# Reshaping an antibody interface against a DUF4377 protein

The target is a DUF4377 domain-containing protein from Bacteroidota, possibly a single domain of it. Its site spans strands and loops, mixing hydrophobic and charged side chains.

Target sequence: MQCSKNSAESNEKIMIVGPQLVDCEGVSPMKCMQVKAKESDNWEYFYGNIQGFNYESGYEYVIKVKVEEVKNPPADGSSQQYTLITQVSKTKK

Starting antibody Fv: VH: EVQLVESGGGLVQPGGSLRLSCAASGFSIDFLYVHWVRQSPGKGLEWVARIDPSDGDTRYADSVKGRFTISADTSKNTAYLQMNSLRAEDTAIYYCSRGAFGLPRLFRYWGQGTLVTVSS VL: DIQMTQSPILLSASVGDRVTITCRASQDISNFLAWYQQRTNGSPRLLIYSASVLQSGVPSRFSGSRSGTDFTLTISSLQPEDIADYYCQQGYSYPFTFGAGTKVEIK

This is the structural model for those sequences.
């Protein structure tokens, strides 16, 4: 089945992913990716994982993701599920 | 830094209308839900509405459904709350707020609030 | 709608005291419970999310716990800057709802 890339698919979003994991807080210490929607935005911690995305430190990515609310999320996990649709770019930094 | 700034509050008569704005900076609103939450002495903190600015999907508290409309203009990075048929019980400080990436069911960032007073 | 019953309404304690604030949910909400602090003339500030996870930048004297539908915010050693109103909030289902609040003051 061909995944639609049309603007009509309301839960698809473009995300910039930073080249460096940062220490962040959860139930225990964890590492978070940094993300933003546009070049002009500030980096923010991303709490959770992006299904199908193989992150490597040292690279800045532009990716298209599908974002869905999770009905019964884990107690210390993300209440949204992000799934990689397309890796638009991967740039060494 | 992430900031949310509300504006547009004021004094209005019952049955009147008012439009609140929530100007966002430091992030793009089309990525995250934007919420309105109000606070009054009688009802405390009360969730009012939220929008997904990327597709316009909305939800409303029953107390405001049909009278309030939440909207967003992603080109201005701004959300709005159009309030019609205002009642005395709508008197409150109105906050806009958003969660964190991956944590949409809580209010991580809050504006300073804007006061709406509905009085004869 | 899920009701959040918060107690006490007013908590008066001395500096250094251990204080606890309780919220009871009217039904199961899993761990979708957040705690907020609001100082006079301020906006709410997130303290605890997922019932027990301390938000970055919040002092370690704050902690949260869950037993079934009963949730507790604890301040292990009350400080003068902790004078504020405290609210719980469920994020399990819309409409998201808040407790009525607890005013914490120093006696």
């Amino acid at each position: 089945m061909q995944c639609s890339k049309n603007s009509a698919e309301s839960n698809e979003k473009i995300m910039i992913v930073g080249p460096q994991l940062v220490d962040c807080e959860g139930v225990s210490p964890m590492k978070c990716m940094q993300v933003k929607a546009k070049e002009s935005d500030n980096w923010e911690y991303f709490y959770g994982n992006i299904q199908g995305f193989n992150y490597e430190s040292g690279y800045e990515y532009v990716i298209k993701v599908k974002v869905e609310e999770v009905k019964n999320p884990p107690a210390d996990g993300s209440s949204q599920q992000y799934t990689l649709i397309t890796q638009v770019s991967k740039t060494k930094k | 830094e992430v900031q949310l700034v509300e504006s547009g509050g004021g004094l209005v008569q019952p049955g009147g209308s008012l439009r609140l704005s929530c100007a966002a900076s430091g992030f793009s609103i089309d990525f995250l839900y934007v919420h309105w939450v109000r606070q009054s002495p009688g009802k405390g903190l009360e969730w009012v509405a939220r929008i997904d600015p990327s597709d316009g999907d909305t939800r409303y508290a029953d107390s405001v459904k049909g009278r309030f409309t939440i909207s967003a203009d992603t080109s201005k990075n701004t959300a709005y709350l159009q309030m019609n048929s205002l009642r005395a019980e709508d008197t409150a400080i109105y906050y806009c707020s958003r969660g964190a990436f991956g944590l949409p069911r809580l209010f991580r960032y809050w504006g300073q609030g804007t006061l709406v007073t509905v009085s004869s | 709608d899920i009701q959040m019953t918060q107690s006490p309404i007013l908590l008066s304690a001395s500096v250094g005291d251990r204080v606890t604030i309780t919220c009871r949910a009217s039904q199961d909400i899993s761990n979708f419970l957040a705690w907020y602090q609001q100082r006079t003339n301020g906006s709410p500030r997130l303290l605890i999310y997922s019932a027990s996870v301390l938000q970055s930048g919040v002092p370690s004297r704050f902690s949260g716990s869950r037993s079934g539908t009963d949730f507790t915010l604890t301040i292990s050693s009350l400080q003068p800057e902790d004078i504020a109103d405290y609210y719980c909030q469920q994020g399990y289902s819309y409409p998201f709802t808040f407790g009525a609040g607890t005013k914490v003051e120093i006696k």

Structures and outcomes alike are computed rather than measured, with binding predicted from a model's assessment of the interface. Numbering runs sequentially along each chain. Antibody residues are marked heavy or light, and each mutant is compared with the parent, the best design so far.

## Heavy serine 28 to lysine, heavy arginine 98 to asparagine

What follows from adding a charge in CDR-H1 and removing one in CDR-H3?

Prediction: Predicted binding is weaker. In the parent, heavy Ser28 hydrogen-bonds to target Asp41, and heavy Arg98 forms a salt bridge with target Glu44. The mutant cannot be placed reliably, so its contacts are unknown.

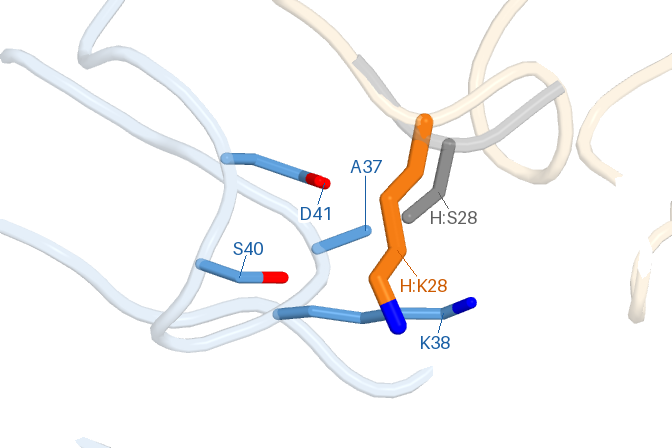
Heavy serine 28 (gray) to lysine (orange), overlaid on the parent's pose, with target Lys38 and Asp41 (blue). Throughout, dashed lines are the polar contacts of just the one model drawn; the text goes by what most predictions agree on, which may be fewer bonds.

## Heavy arginine 98 to glycine, light tyrosine 49 to phenylalanine

How does stripping these polar groups affect binding?

Prediction: The pair is predicted to be deleterious. It removes the groups that bond to target Glu44 and the backbone of target Glu25. No dependable pose emerges, but both mutants lacking heavy Arg98 fare worse, suggesting its salt bridge matters.

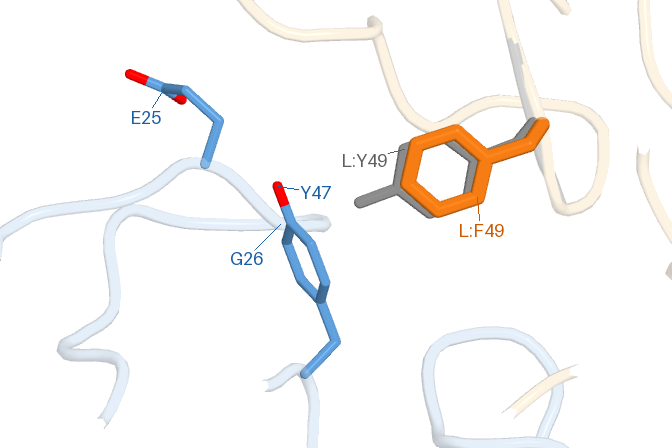
Light tyrosine 49 to phenylalanine, overlaid on the parent's pose, with target Glu25 and Tyr47.

## Heavy tyrosine 109 to glutamate, light serine 50 to alanine

What do these CDR-H3 and CDR-L2 replacements do?

Prediction: They are predicted to be neutral, and the parent stays. Heavy Tyr109 only grazes target Glu44, while light Ser50 and both new residues lack lasting contacts. Elsewhere, a salt bridge forms with target Glu69 and one with target Lys13 disappears.

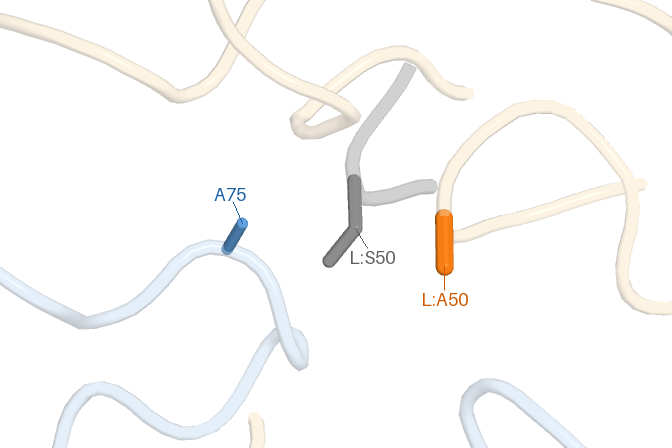
Light serine 50 to alanine, with target Ala75.

## Heavy phenylalanine 31 to methionine

How does a flexible chain compare with a ring in CDR-H1?

Prediction: The mutant is predicted to bind far better and becomes the parent. Methionine keeps the packing against target Lys13, Met15 and Ala37 but drops target Tyr82. It may fit this surface more comfortably, though the contacts alone do not explain the gain.

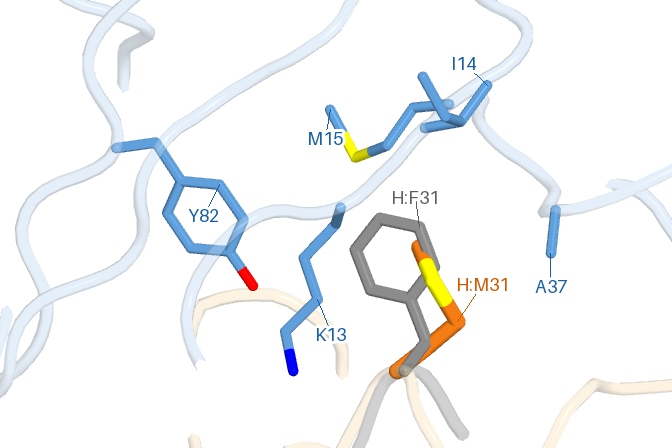
Heavy phenylalanine 31 to methionine, with target Lys13, Met15, Ala37 and Tyr82.

## Heavy glycine 102 to serine

What happens when this CDR-H3 glycine gains a side chain?

Prediction: The replacement is predicted to be deleterious. Where glycine merely brushes the target, serine packs against target Phe46 and Tyr82 and bonds to the backbones of target Tyr47 and Ser79. However, heavy Phe101 loses its backbone hydrogen bond with target Tyr47, a cost these additions may not repay.

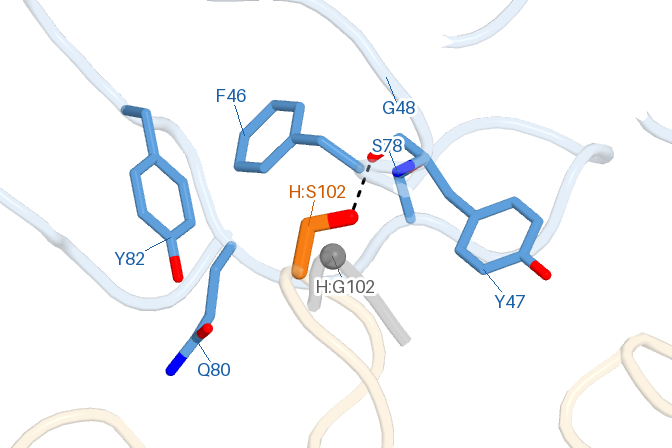
Heavy glycine 102 to serine, with target Phe46, Tyr47 and Tyr82.

## Heavy glycine 102 to leucine, heavy leucine 103 to tyrosine

How does a bulkier CDR-H3 fare?

Prediction: Predicted binding is about the same, so neither replacement is kept. Heavy Leu102 lies against target Phe46, Tyr47, Gly48 and Tyr82, while heavy position 103 shifts from target Tyr47 to Gly77 and Ser78. Heavy Phe101 again loses its backbone bond, perhaps offset here by broader packing.

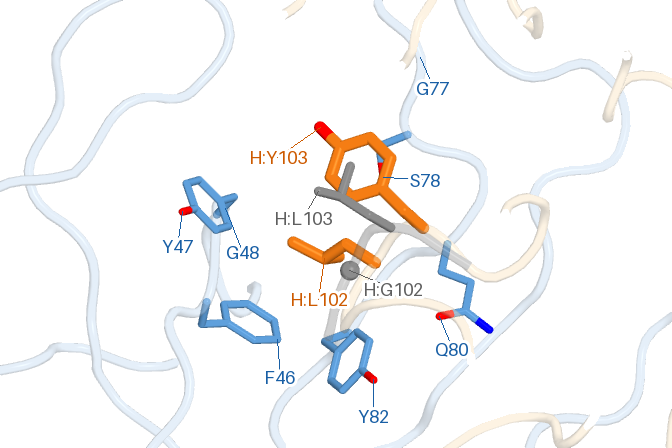
Heavy glycine 102 to leucine and leucine 103 to tyrosine, with target Phe46, Tyr47 and Ser78.

## Heavy tyrosine 109 to asparagine, light serine 30 to threonine

What comes of these CDR-H3 and CDR-L1 replacements?

Prediction: The predicted effect is neutral, leaving the parent in place. Light Thr30 firms up a faint contact with target Ala75, while heavy Asn109 gives up one with target Glu44. Contacts elsewhere are both gained and lost.

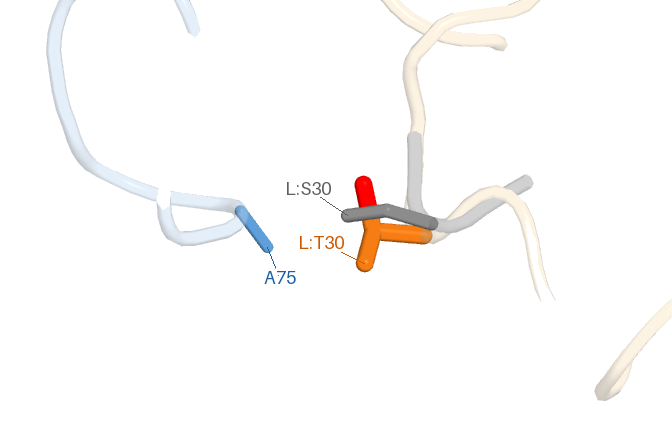
Light serine 30 to threonine, with target Ala75.

## Heavy serine 28 to threonine, heavy phenylalanine 101 to tyrosine

What do an added methyl and hydroxyl change?

Prediction: Together they are predicted to be beneficial, and both carry forward. Heavy Thr28 retains the hydrogen bonds to target Asp41 and adds packing against target Ala37. Heavy Tyr101 preserves the ring's contacts with target Val35, Glu44 and Phe46, and the backbone bond with target Tyr47. Neither replacement can be credited alone.

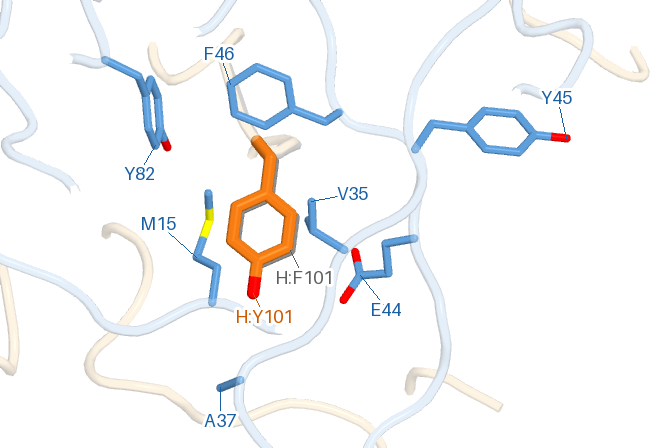
Heavy phenylalanine 101 to tyrosine, with target Val35, Glu44 and Phe46.

## Heavy tyrosine 33 to leucine, heavy arginine 105 to tyrosine

How does target Glu69 respond to different neighbours?

Prediction: Predicted binding is far weaker. In the parent, heavy Tyr33 hydrogen-bonds to target Glu69, while heavy Arg105 pairs with that acid, bonds to the backbone of target Val70 and rests against target Ser79. Leucine only skims target Ser79 and Gln80, and the new tyrosine finds no stable partner.

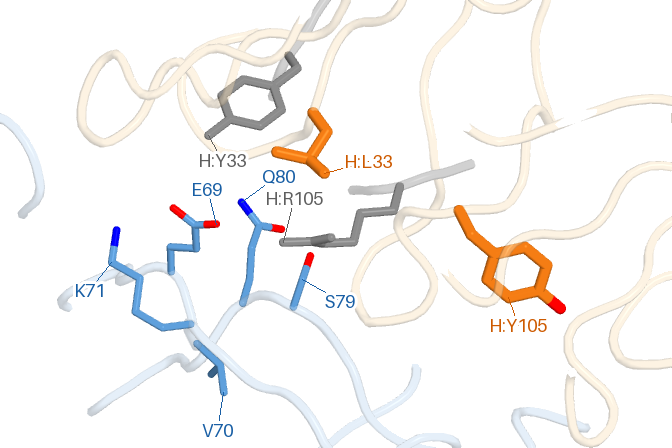
Heavy tyrosine 33 to leucine and arginine 105 to tyrosine, with target Glu69, Val70 and Ser79.

## Heavy arginine 105 to histidine

What if this CDR-H3 position changes alone?

Prediction: The mutant is predicted to bind far worse. Histidine hydrogen-bonds to target Glu69 but loses the salt bridge and the contacts with target Val70 and Ser79. Heavy Arg50 picks up a bridge to that acid without rescuing the mutant, suggesting that charge and reach matter at heavy position 105 specifically.

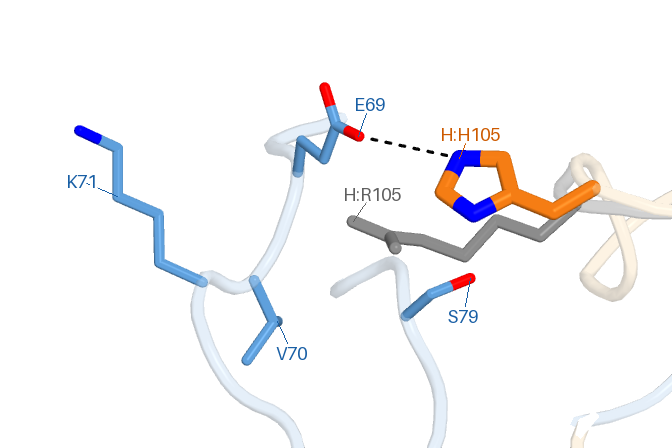
Heavy arginine 105 to histidine, with target Glu69, Val70 and Ser79.

## Heavy tyrosine 33 to phenylalanine

What does removing this CDR-H1 hydroxyl do?

Prediction: It is predicted to be deleterious. The ring still lies against target Glu69 but cannot hydrogen-bond to it, and heavy Met31 loses contact with target Ala37. Either loss may contribute.

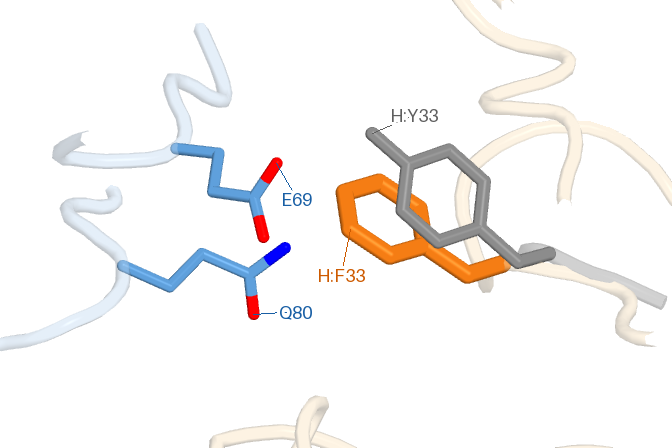
Heavy tyrosine 33 to phenylalanine, with target Glu69 and Gln80.

## Heavy tyrosine 101 to threonine, light serine 56 to threonine

How do threonines suit these CDR-H3 and CDR-L2 positions?

Prediction: Much weaker binding is predicted, with no trustworthy pose. In the parent, light Ser56 touches target Cys24, and heavy Tyr101 covers target Val35, Glu44 and Phe46. Losing that ring is the likelier cause, though it is not tested alone.

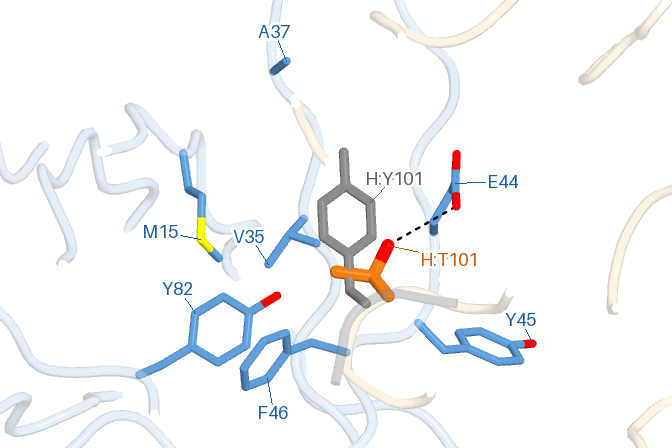
Heavy tyrosine 101 to threonine, with target Val35, Glu44 and Phe46.

## Heavy aspartate 55 to asparagine, light serine 56 to arginine

What results from making CDR-H2 and CDR-L2 more positive?

Prediction: Predicted binding is stronger, and this mutant becomes the parent. Heavy Asn55 stays against target Ser10 and adds a hydrogen bond to target Asn11. Light Arg56 trades target Cys24 for packing against target Glu25 and Tyr45, hydrogen-bonding to the latter. Its length plausibly helps, but either replacement could be responsible.

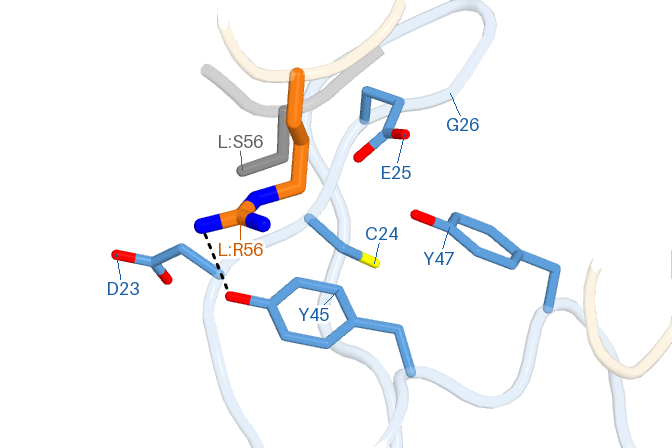
Light serine 56 to arginine, with target Cys24, Glu25 and Tyr45.

## Heavy tyrosine 33 to aspartate, heavy asparagine 55 to leucine

How do an acid in CDR-H1 and a hydrophobic residue in CDR-H2 combine?

Prediction: The pair is predicted to be neutral and is not kept. Heavy Asp33 puts a like charge beside target Glu69 in place of a hydrogen bond, and heavy Leu55 packs against target Asn11 instead of bonding to it. The contacts do not explain why this is tolerated.

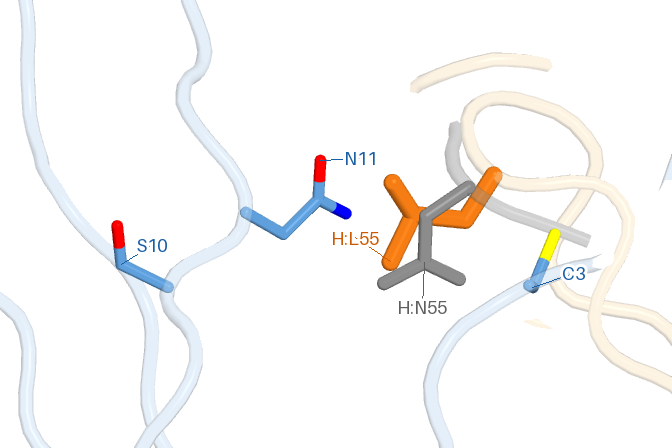
Heavy asparagine 55 to leucine, with target Ser10 and Asn11.

## Heavy phenylalanine 27 to lysine

What does a positive charge do near target Asp41 and Glu44?

Prediction: This replacement is predicted to be strongly deleterious. Phenylalanine hardly reaches those acids, whereas lysine forms a salt bridge with target Glu44. Meanwhile, heavy Tyr33 loses its packing against target Glu69, hinting that the original ring supports the shape of CDR-H1.

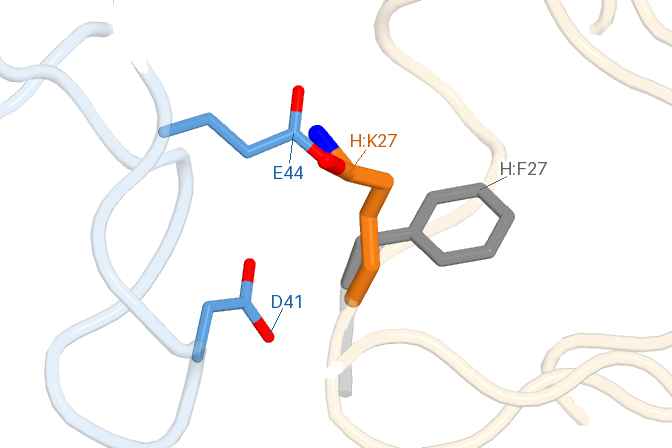
Heavy phenylalanine 27 to lysine, with target Asp41 and Glu44.

## The final design

The best design carries heavy Thr28, Met31, Asn55 and Tyr101 with light Arg56. It is predicted to bind far better than the start, with a confidently modelled interface.

Final sequence: VH: EVQLVESGGGLVQPGGSLRLSCAASGFTIDMLYVHWVRQSPGKGLEWVARIDPSNGDTRYADSVKGRFTISADTSKNTAYLQMNSLRAEDTAIYYCSRGAYGLPRLFRYWGQGTLVTVSS VL: DIQMTQSPILLSASVGDRVTITCRASQDISNFLAWYQQRTNGSPRLLIYSASVLQRGVPSRFSGSRSGTDFTLTISSLQPEDIADYYCQQGYSYPFTFGAGTKVEIK

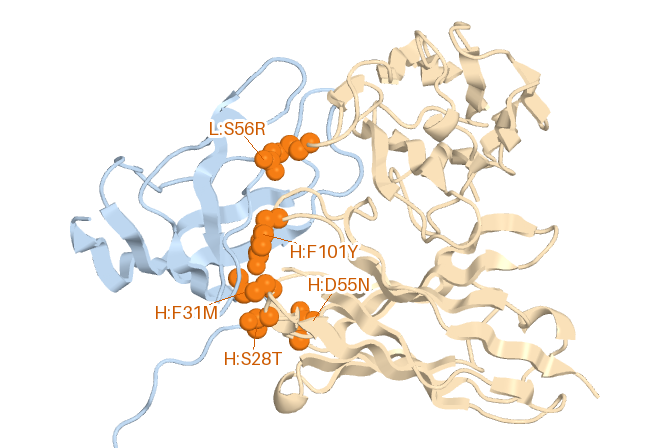
The final complex, with the target pale blue, the antibody pale orange and side chains that differ from the start as orange spheres.

## What this target wants

The predictions favor flexible, hydrophobic methionine at heavy 31, against target Lys13, Met15 and Ala37, and arginine at heavy 105, pairing with target Glu69. Paired replacements also support an aromatic ring at heavy 101, over target Val35 and Phe46, and arginine at heavy 98, beside target Glu44. Similar shared evidence favors the hydrogen-bonding side chains of heavy Thr28, heavy Asn55 and light Arg56. At heavy 33, tyrosine is preferred to phenylalanine, although aspartate is tolerated alongside heavy Leu55.

The predictions disfavor replacing either of those heavy-chain arginines, removing the ring at heavy 101, or introducing lysine at heavy 27 or serine at heavy 102. Those last two replacements add contacts yet weaken predicted binding, so weigh each new contact against what it may disturb.